# Mutating an antibody against a Xanthomonadales phage-related protein

The antibody covers a mostly helical surface on a phage-related protein from Xanthomonadales, where small and hydrophobic side chains lie among charged ones. All structures and outcomes here come from computation, and none has been checked by experiment.

Target sequence, possibly a single domain: MTRESGLNDVHIDHIFAIELALEGLLPLLIDASPKRNEAIALLQTWAELETSKYEEIQLGELANTVLKRVHSMR

Starting antibody Fv: VH: EVQLQQSGTVLARPGTSVKMSCKASGYDFTSYLTHWVKQRPGQGLEWIGSIFALLDLVNYKQKFKGKAKLTAVTSASTAYMEVNSLTNEDSAVYYCTRWDDETPEDYWGQGTLVTVSA VL: DIQMTQTTSSLSASLGDRVTIGCRASQDIDDNLNWYQQKPDGAVRLLIYYASELASGVPSRFSGSGSGTHFSLTISNLEQEDIGTYFCHQHYVGPSTFGSGTKLEIK

Structure prediction before any mutation:
């Protein structure tokens, strides 16, 4: 493995940490928000996007995770 | 009471366009997606796309890109769908609906029948 | 696209029967599966959301089960008003897709 591979692993770990933080924080913030319905609609827009782009697929997966967690808090 | 009132039956010729409407009442139209669904006679339901009027975000099923155009007039709480270059394959009932994974309720318009014939 | 398969296109049953309608997804959709009823006049109604949760105002004789790729809708104590076509619907991966439907008739 090159030094470049080691730096890529650190970036991947940071991306996972950011994703976990979003999945944990967003449901709580959305559930308490006066814009709860609009936030849910935006997440649904991301989830239903028909795409082959990796970043858009990941956005949809995050959206589905957050939507499920918001639902579970009811 | 939440309602989605759709425009009336359309008889159209091949090659023309039709624009149909879906008027929302009883809720804040800008707070929810409006979805459009196609049903050919004796067949199942097919999702066309959705519009989030607050942010002017539109999703299309790929086969309907360029075929259907979704718009909205927020001040009138009305969503529109235009279907162009009509063929017999476009003869269907078209529904607008507000569906929501979060709540135990969804709402469907009564449908707009479009018949395309020479 | 996620293909939703309802292998039974029509069922005929008697009043009071228990019927089960199946639906399969071409890939794992967790519990992101809804069931809809379309009446003969075309009116569409949500019955079940998140695979097993009963929608508002829907009689308790309707129930849903399953997760992943295999799902079922059960109607207990069939009534005349249950005539119609039943669709499964996934909203997990765009584009959202419907099953082909299962028509229920009462003999």
């Amino acid at each position: 493995m090159t030094r470049e591979s080691g730096l890529n692993d650190v970036h991947i770990d940071h991306i996972f940490a950011i994703e976990l933080a979003l999945e944990g924080l967003l449901p709580l913030l959305i559930d308490a928000s006066p814009k709860r319905n609009e936030a849910i609609a935006l997440l649904q827009t991301w989830a239903e996007l028909e795409t082959s782009k990796y970043e858009e697929i990941q956005l949809g997966e995050l959206a589905n995770t957050v939507l499920k967690r918001v639902h579970s808090m009811r | 009471e939440v309602q989605l009132q759709q425009s009336g039956t359309v008889l159209a010729r091949p090659g023309t366009s039709v624009k149909m409407s879906c008027k929302a009442s009883g809720y804040d139209f800008t707070s929810y997606l409006t979805h459009w669904v196609k049903q050919r006679p004796g067949q199942g339901l097919e999702w066309i796309g959705s519009i989030f009027a607050l942010l002017d975000l539109v999703n299309y099923k790929q086969k309907f890109k360029g075929k259907a155009k979704l718009t909205a007039v927020t001040s009138a709480s009305t969503a529109y769908m235009e279907v162009n270059s009509l063929t017999n394959e476009d003869s269907a009932v078209y529904y607008c609906t507000r569906w929501d994974d979060e709540t135990p309720e969804d709402y469907w318009g009564q449908g707009t029948l479009v018949t395309v014939s020479a | 696209d996620i293909q939703m398969t309802q292998t039974t296109s029509s069922l005929s049953a008697s009043l009071g029967d228990r019927v089960t309608i199946g639906c399969r997804a071409s890939q794992d959709i967790d519990d992101n599966l809804n069931w809809y009823q379309q009446k003969p006049d075309g009116a569409v109604r949500l019955l079940i959301y998140y695979a097993s949760e009963l929608a508002s105002g829907v009689p308790s004789r309707f129930s849903g089960s399953g997760s992943g790729t295999h799902f079922s809708l059960t109607i207990s104590n069939l009534e005349q008003e249950d005539i119609g076509t039943y669709f499964c619907h996934q909203h997990y991966v765009g584009p959202s897709t419907f099953g082909s439907g299962t028509k229920l008739e009462i003999k």

Numbering is sequential along each chain. Antibody residues are marked heavy or light; all others belong to the target. Each trial is compared with the incumbent, the best design so far.

## Heavy p.His35Phe

What does phenylalanine do at this CDR-H1 position?

Prediction: Heavy p.His35Phe is deleterious. The histidine only grazes target Glu48, whereas phenylalanine packs against it. Heavy Trp99 gains contact with Gln44, but heavy Trp47 loses Glu48 and light Tyr92 stops packing on Asn64. A nonpolar ring may be a poor neighbour for a carboxylate.

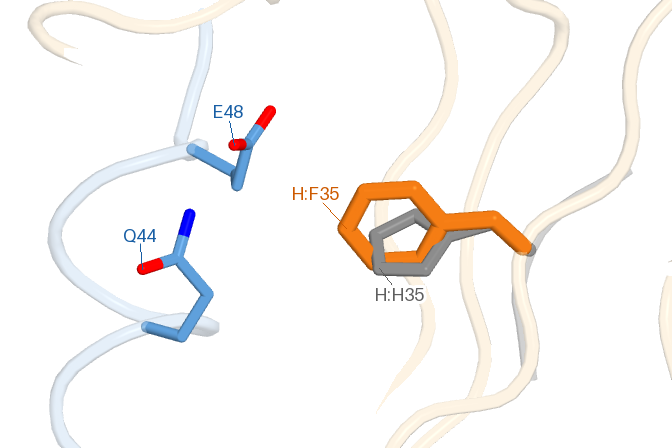
Heavy p.His35Phe near Gln44 and Glu48, with the old side chain gray, the new one orange and target residues blue. Here and below, any dashes link polar atoms that lie close in one sampled model; only those that persist from model to model count as bonds in the text.

## Heavy p.Tyr32Val, p.Ser50Asp and p.Leu57Ile

Can CDR-H1 and CDR-H2 take these mutations together?

Prediction: With heavy p.Tyr32Val, p.Ser50Asp and p.Leu57Ile, modelled binding is much weaker, and no reliable pose emerges. In the incumbent, heavy Tyr32 hydrogen-bonds to Asn37, heavy Ser50 hydrogen-bonds to Glu48, and heavy Leu57 brushes Leu42 and Thr45. Aspartate could repel Glu48, but no single mutation can be blamed.

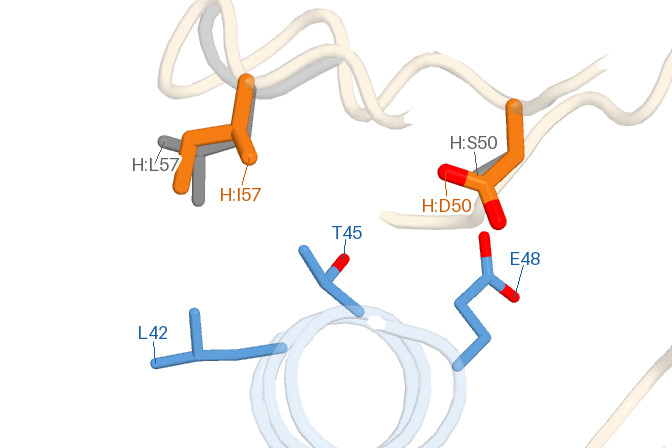
Heavy p.Leu57Ile and p.Ser50Asp, laid onto the incumbent's pose, near Leu42, Thr45 and Glu48.

## Light p.Gly94His

What if this CDR-L3 glycine gains a side chain?

Prediction: Light p.Gly94His weakens predicted binding. Glycine makes a backbone-to-backbone hydrogen bond with Ala47. Histidine instead bonds to Glu50 and the Glu48 backbone and packs along Glu48 to Glu50. Heavy Asn59 loses Leu49 and heavy Gln62 loses its bond to Glu50, so the new contacts apparently displace better ones.

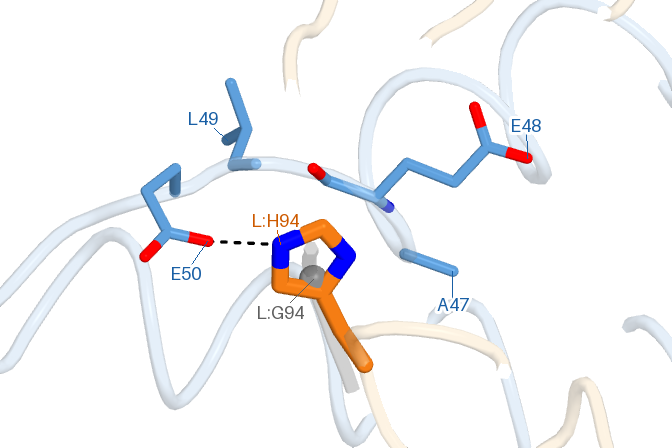
Light p.Gly94His beside Ala47, Glu48, Leu49 and Glu50.

## Heavy p.Tyr32His, p.Leu33Gly and p.Asp100Met

How does this combination across CDR-H1 and CDR-H3 fare?

Prediction: Heavy p.Tyr32His, p.Leu33Gly and p.Asp100Met are jointly very deleterious, leaving the pose uncertain. Heavy Tyr32 had engaged Asn37, heavy Leu33 had packed on Ala41 and Gln44, and heavy Asp100 had skimmed Gln44. Glycine removes a packing side chain, one possible cause among several.

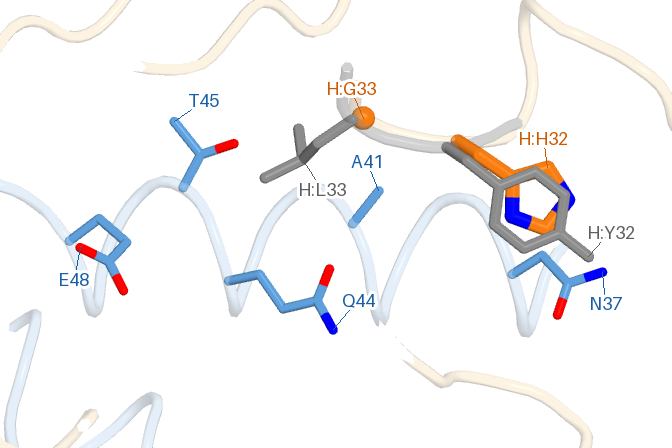
Heavy p.Leu33Gly and p.Tyr32His near Asn37, Ala41, Gln44, Thr45 and Glu48.

## Heavy p.Leu33His

Can histidine stand in for this leucine?

Prediction: Heavy p.Leu33His alone makes predicted binding much weaker, with no dependable pose. Leucine rests on Ala41 and Gln44, and a rigid, polar ring probably fits that helix face poorly.

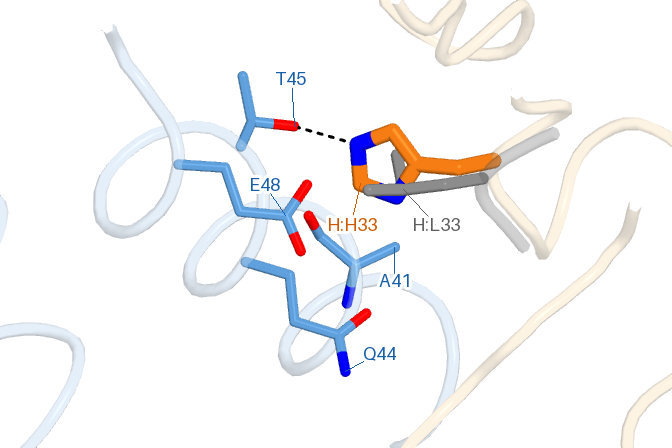
Heavy p.Leu33His near Ala41, Gln44, Thr45 and Glu48.

## Heavy p.Phe52Tyr

Does a hydroxyl on this CDR-H2 ring matter?

Prediction: Heavy p.Phe52Tyr is neutral. Tyrosine keeps phenylalanine's packing on Glu38, Ala41 and Leu42, adds Thr45 and hydrogen-bonds to the Glu38 backbone. The shared ring presumably does the work, and phenylalanine stays.

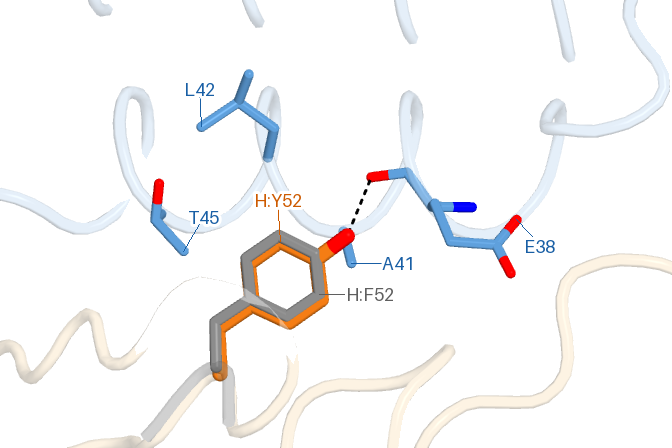
Heavy p.Phe52Tyr against Glu38, Ala41, Leu42 and Thr45.

## Heavy p.Asp100Glu

What follows from lengthening this CDR-H3 acid?

Prediction: Heavy p.Asp100Glu leaves predicted binding about the same. Both side chains only skim Gln44, so the extra length finds no partner. Aspartate stays.

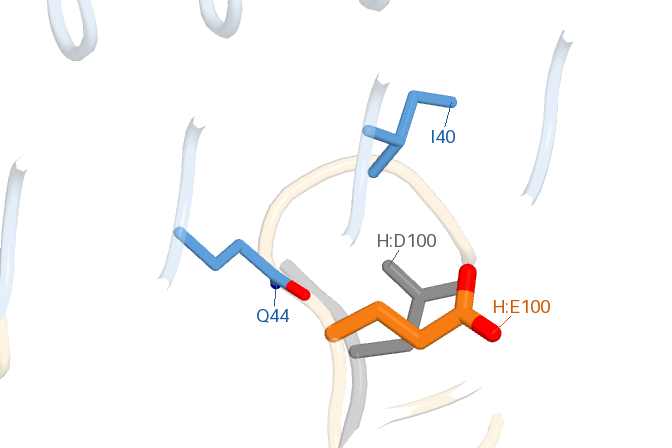
Heavy p.Asp100Glu near Ile40 and Gln44.

## Heavy p.Phe52Asn, light p.Gly94Arg and light p.Pro95Lys

What happens when both chains change?

Prediction: Heavy p.Phe52Asn with light p.Gly94Arg and p.Pro95Lys is strongly deleterious, and the antibody cannot be placed reliably. The trial replaces the ring on Ala41 and Leu42, the glycine bonded to Ala47 and the proline against Glu50. Any attraction to nearby target glutamates seems insufficient to compensate.

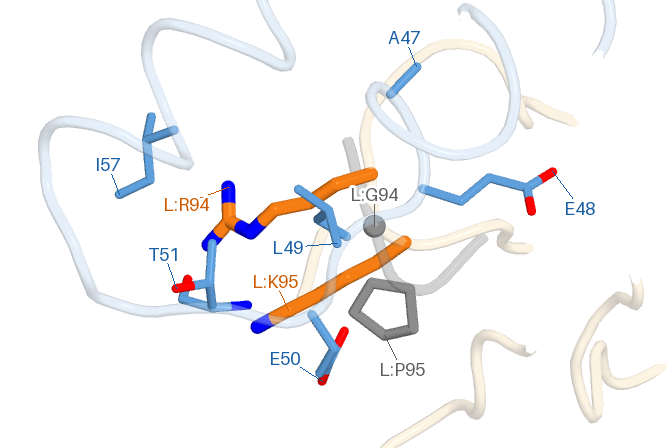
Light p.Gly94Arg and p.Pro95Lys near Ala47, Glu48, Leu49, Glu50, Thr51 and Ile57.

## Heavy p.Tyr32Leu, p.Phe52Gly and p.Leu55Tyr

Can the aromatic side chains be redistributed?

Prediction: Modelled binding is far weaker with heavy p.Tyr32Leu, p.Phe52Gly and p.Leu55Tyr, and the pose is unresolved. The rings that met Asn37 and the Ala41 patch are gone, while the new tyrosine replaces a leucine that hardly reached Leu42. Their separate effects are unknown.

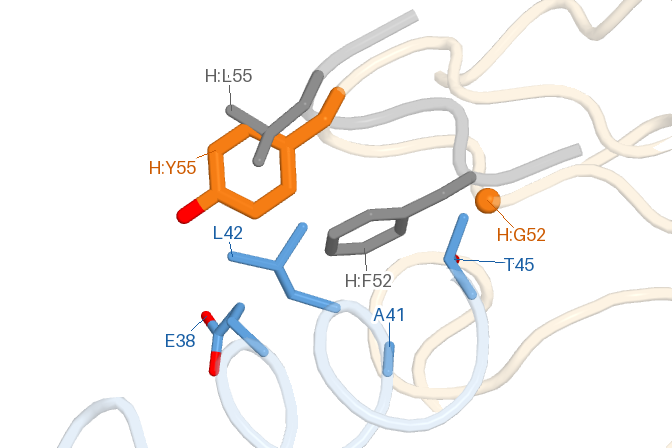
Heavy p.Phe52Gly and p.Leu55Tyr near Glu38, Ala41, Leu42 and Thr45.

## Heavy p.Asn59His

How does a ring compare with this CDR-H2 amide?

Prediction: Heavy p.Asn59His is deleterious. Histidine retains asparagine's hydrogen bond to the Thr45 backbone and its packing on Leu49, and adds packing on Thr45. These contacts do not explain the loss.

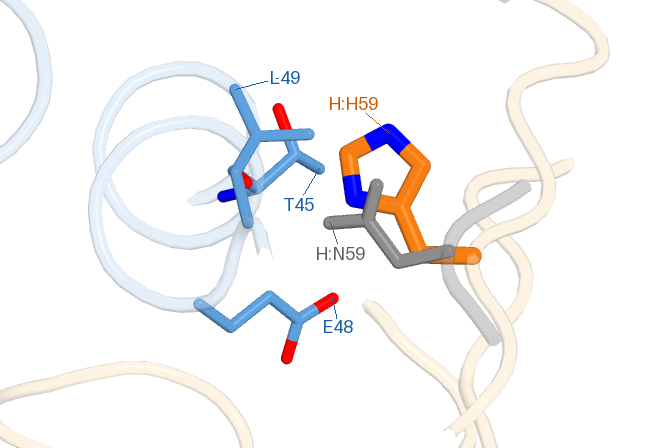
Heavy p.Asn59His beside Thr45, Glu48 and Leu49.

## Heavy p.Leu33Ile

Does the branching of this side chain matter?

Prediction: Heavy p.Leu33Ile is neutral. Isoleucine still covers Ala41 and Gln44 and reaches Thr45, while heavy Trp47 loses Glu48. Similar size and hydrophobicity appear sufficient, and the incumbent keeps leucine.

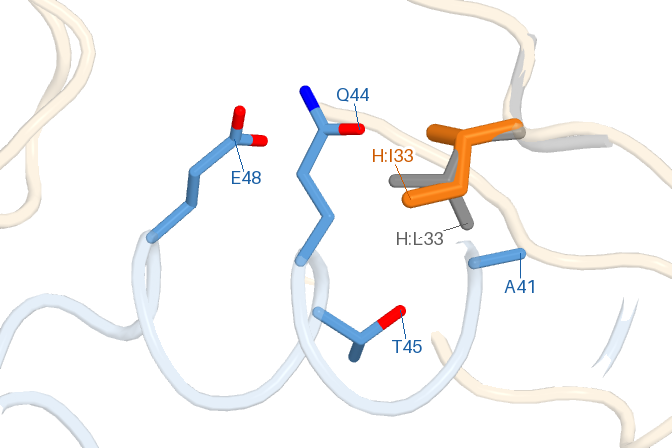
Heavy p.Leu33Ile near Ala41, Gln44, Thr45 and Glu48.

## Heavy p.Leu33Ser

What about a small, polar residue here?

Prediction: Heavy p.Leu33Ser gives weaker predicted binding. Leucine's packing dwindles to faint contact with Ala41 and Thr45. Heavy Trp47 and heavy Ser50 both lose Glu48, though light His91 gains it. Together with histidine and isoleucine, this suggests a need for aliphatic bulk.

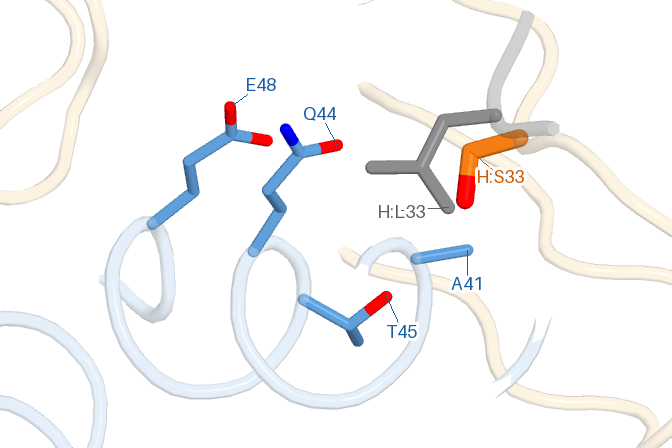
Heavy p.Leu33Ser near Ala41, Gln44, Thr45 and Glu48.

## Light p.Val93Arg

What does a positive charge do at this CDR-L3 position?

Prediction: Light p.Val93Arg is beneficial and joins the incumbent. Valine scarcely meets Ala47, whereas the long arginine forms a salt bridge with Glu61, the likely source of the gain. Heavy Glu102 also pairs with Arg74, and light Tyr50 packs on Lys68, but both contacts also arise in trials that bring no benefit.

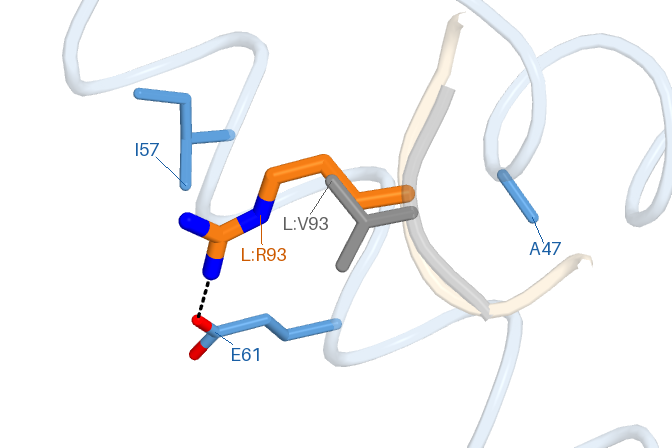
Light p.Val93Arg near Ala47, Ile57 and Glu61.

## Light p.Gly94Pro

Can the neighbouring glycine become proline?

Prediction: Light p.Gly94Pro is severely deleterious, with no trustworthy pose. Proline restricts the backbone and lacks an amide hydrogen, either of which could disrupt glycine's bond with Ala47. As with histidine, a side chain seems to obstruct this close approach.

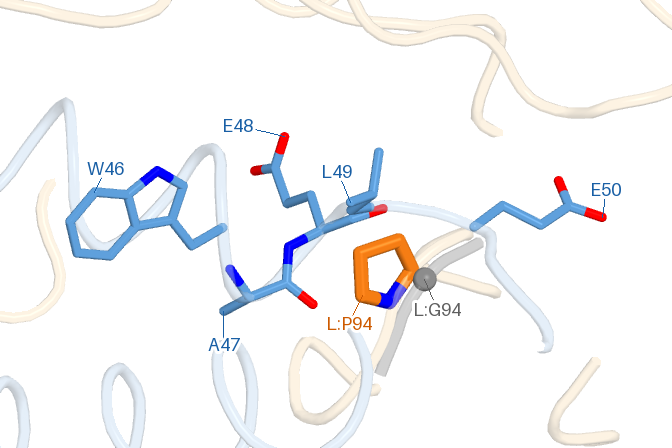
Light p.Gly94Pro, laid onto the incumbent's pose, near Trp46, Ala47, Glu48, Leu49 and Glu50.

## Heavy p.Glu102Asp

What follows from shortening this CDR-H3 acid?

Prediction: With heavy p.Glu102Asp, predicted binding is stronger, and the mutation is carried forward. Glutamate forms salt bridges with Arg36 and Arg74. Aspartate keeps the Arg36 bridge and the packing on Ile40 and Arg74, but trades the Arg74 bridge for a backbone hydrogen bond. A shorter side chain may lose less freedom on binding, though the contacts give no clear reason.

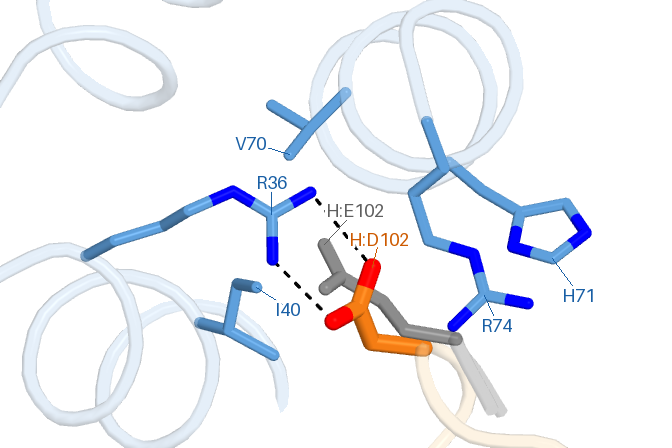
Heavy p.Glu102Asp among Arg36, Ile40, Val70, His71 and Arg74.

## Light p.Ser96Arg

What does another arginine in CDR-L3 do?

Prediction: Light p.Ser96Arg is neutral and is not retained. Serine has no consistent target contact, while arginine forms a salt bridge with Glu48. The cost of shedding water from both charges may cancel the attraction.

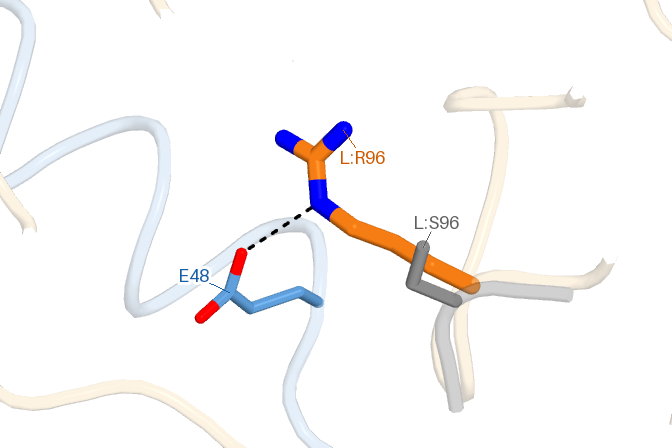
Light p.Ser96Arg beside Glu48.

## Heavy p.Asp101Phe, light p.Tyr49Asn and light p.Ala55Gly

How do these mutations at the interface's edge combine?

Prediction: Heavy p.Asp101Phe, light p.Tyr49Asn and light p.Ala55Gly together strengthen predicted binding, and all enter the incumbent. In CDR-H3, heavy Phe101 grazes Gln44 and His71 as aspartate did, but no longer Leu67. In the framework, light Asn49 gives up most of tyrosine's packing on His71. Light residue 55, in CDR-L2, has no lasting target contact either way. The contacts do not explain the gain, and no one mutation can claim it.

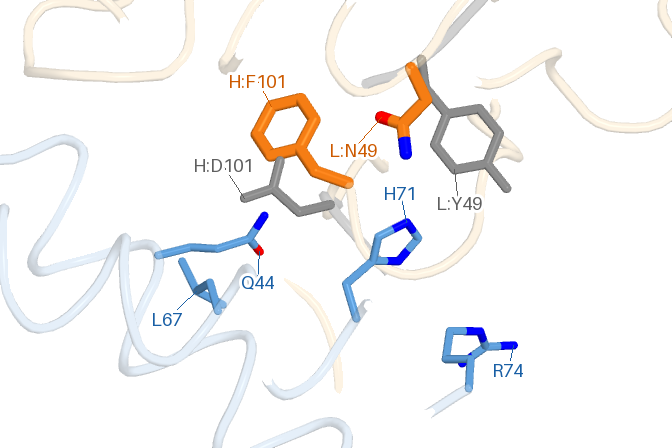
Heavy p.Asp101Phe and light p.Tyr49Asn near Gln44, Leu67, His71 and Arg74.

## Heavy p.Phe52Lys, light p.Asn49Phe and light p.Pro95Leu

What comes of changing three separate contact sites?

Prediction: Heavy p.Phe52Lys with light p.Asn49Phe and p.Pro95Leu makes modelled binding much weaker. Lysine touches the same residues as the ring it replaces, light Phe49 restores packing on His71, and light Leu95 still meets Glu50. However, heavy Ser31 and heavy Leu54 lose Glu38. A charge against Ala41 and Leu42 may be costly, but this trial does not isolate it.

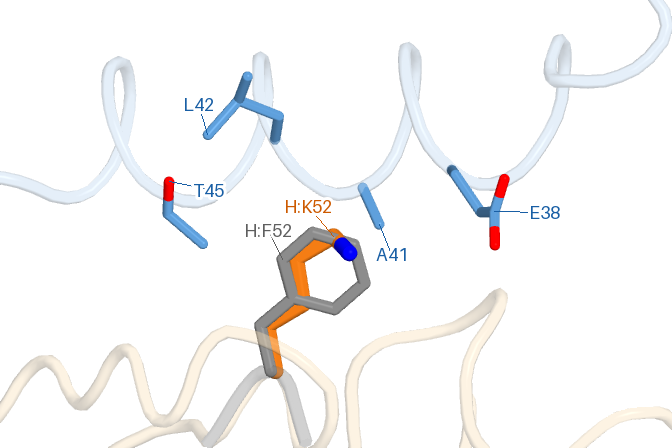
Heavy p.Phe52Lys against Glu38, Ala41, Leu42 and Thr45.

## The best design and what the target favors

The best design carries heavy p.Asp101Phe and p.Glu102Asp with light p.Tyr49Asn, p.Ala55Gly and p.Val93Arg. Its predicted binding is much stronger than the starting antibody's, and its interface is modelled with confidence.

Its sequence: VH: EVQLQQSGTVLARPGTSVKMSCKASGYDFTSYLTHWVKQRPGQGLEWIGSIFALLDLVNYKQKFKGKAKLTAVTSASTAYMEVNSLTNEDSAVYYCTRWDFDTPEDYWGQGTLVTVSA VL: DIQMTQTTSSLSASLGDRVTIGCRASQDIDDNLNWYQQKPDGAVRLLINYASELGSGVPSRFSGSGSGTHFSLTISNLEQEDIGTYFCHQHYRGPSTFGSGTKLEIK

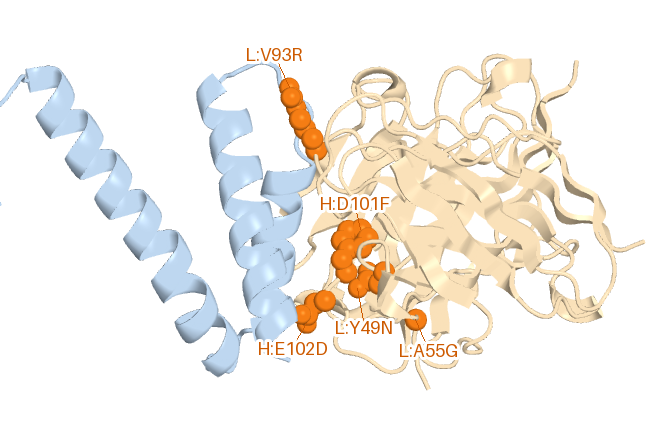
The final complex, with the target pale blue, the antibody pale orange and side chains that differ from the start as orange spheres.

The predictions favor hydrophobic cover for the helix face around Ala41: leucine or isoleucine at heavy 33, and phenylalanine or tyrosine at heavy 52. Heavy Tyr32 and heavy Ser50 supply hydrogen bonds to Asn37 and Glu48, though neither is tested alone. Near Glu48, histidine is preferred at heavy 35, asparagine at heavy 59 and glycine at light 94.

Among charges, the predictions favor aspartate at heavy 102, beside Arg36 and Arg74, and arginine at light 93, although its Glu61 salt bridge is not evident in the final model. They argue against polar residues at heavy 33, side chains at light 94, and combinations that strip the rings from heavy 32 or 52. An added contact, even a salt bridge, is not enough to expect stronger binding.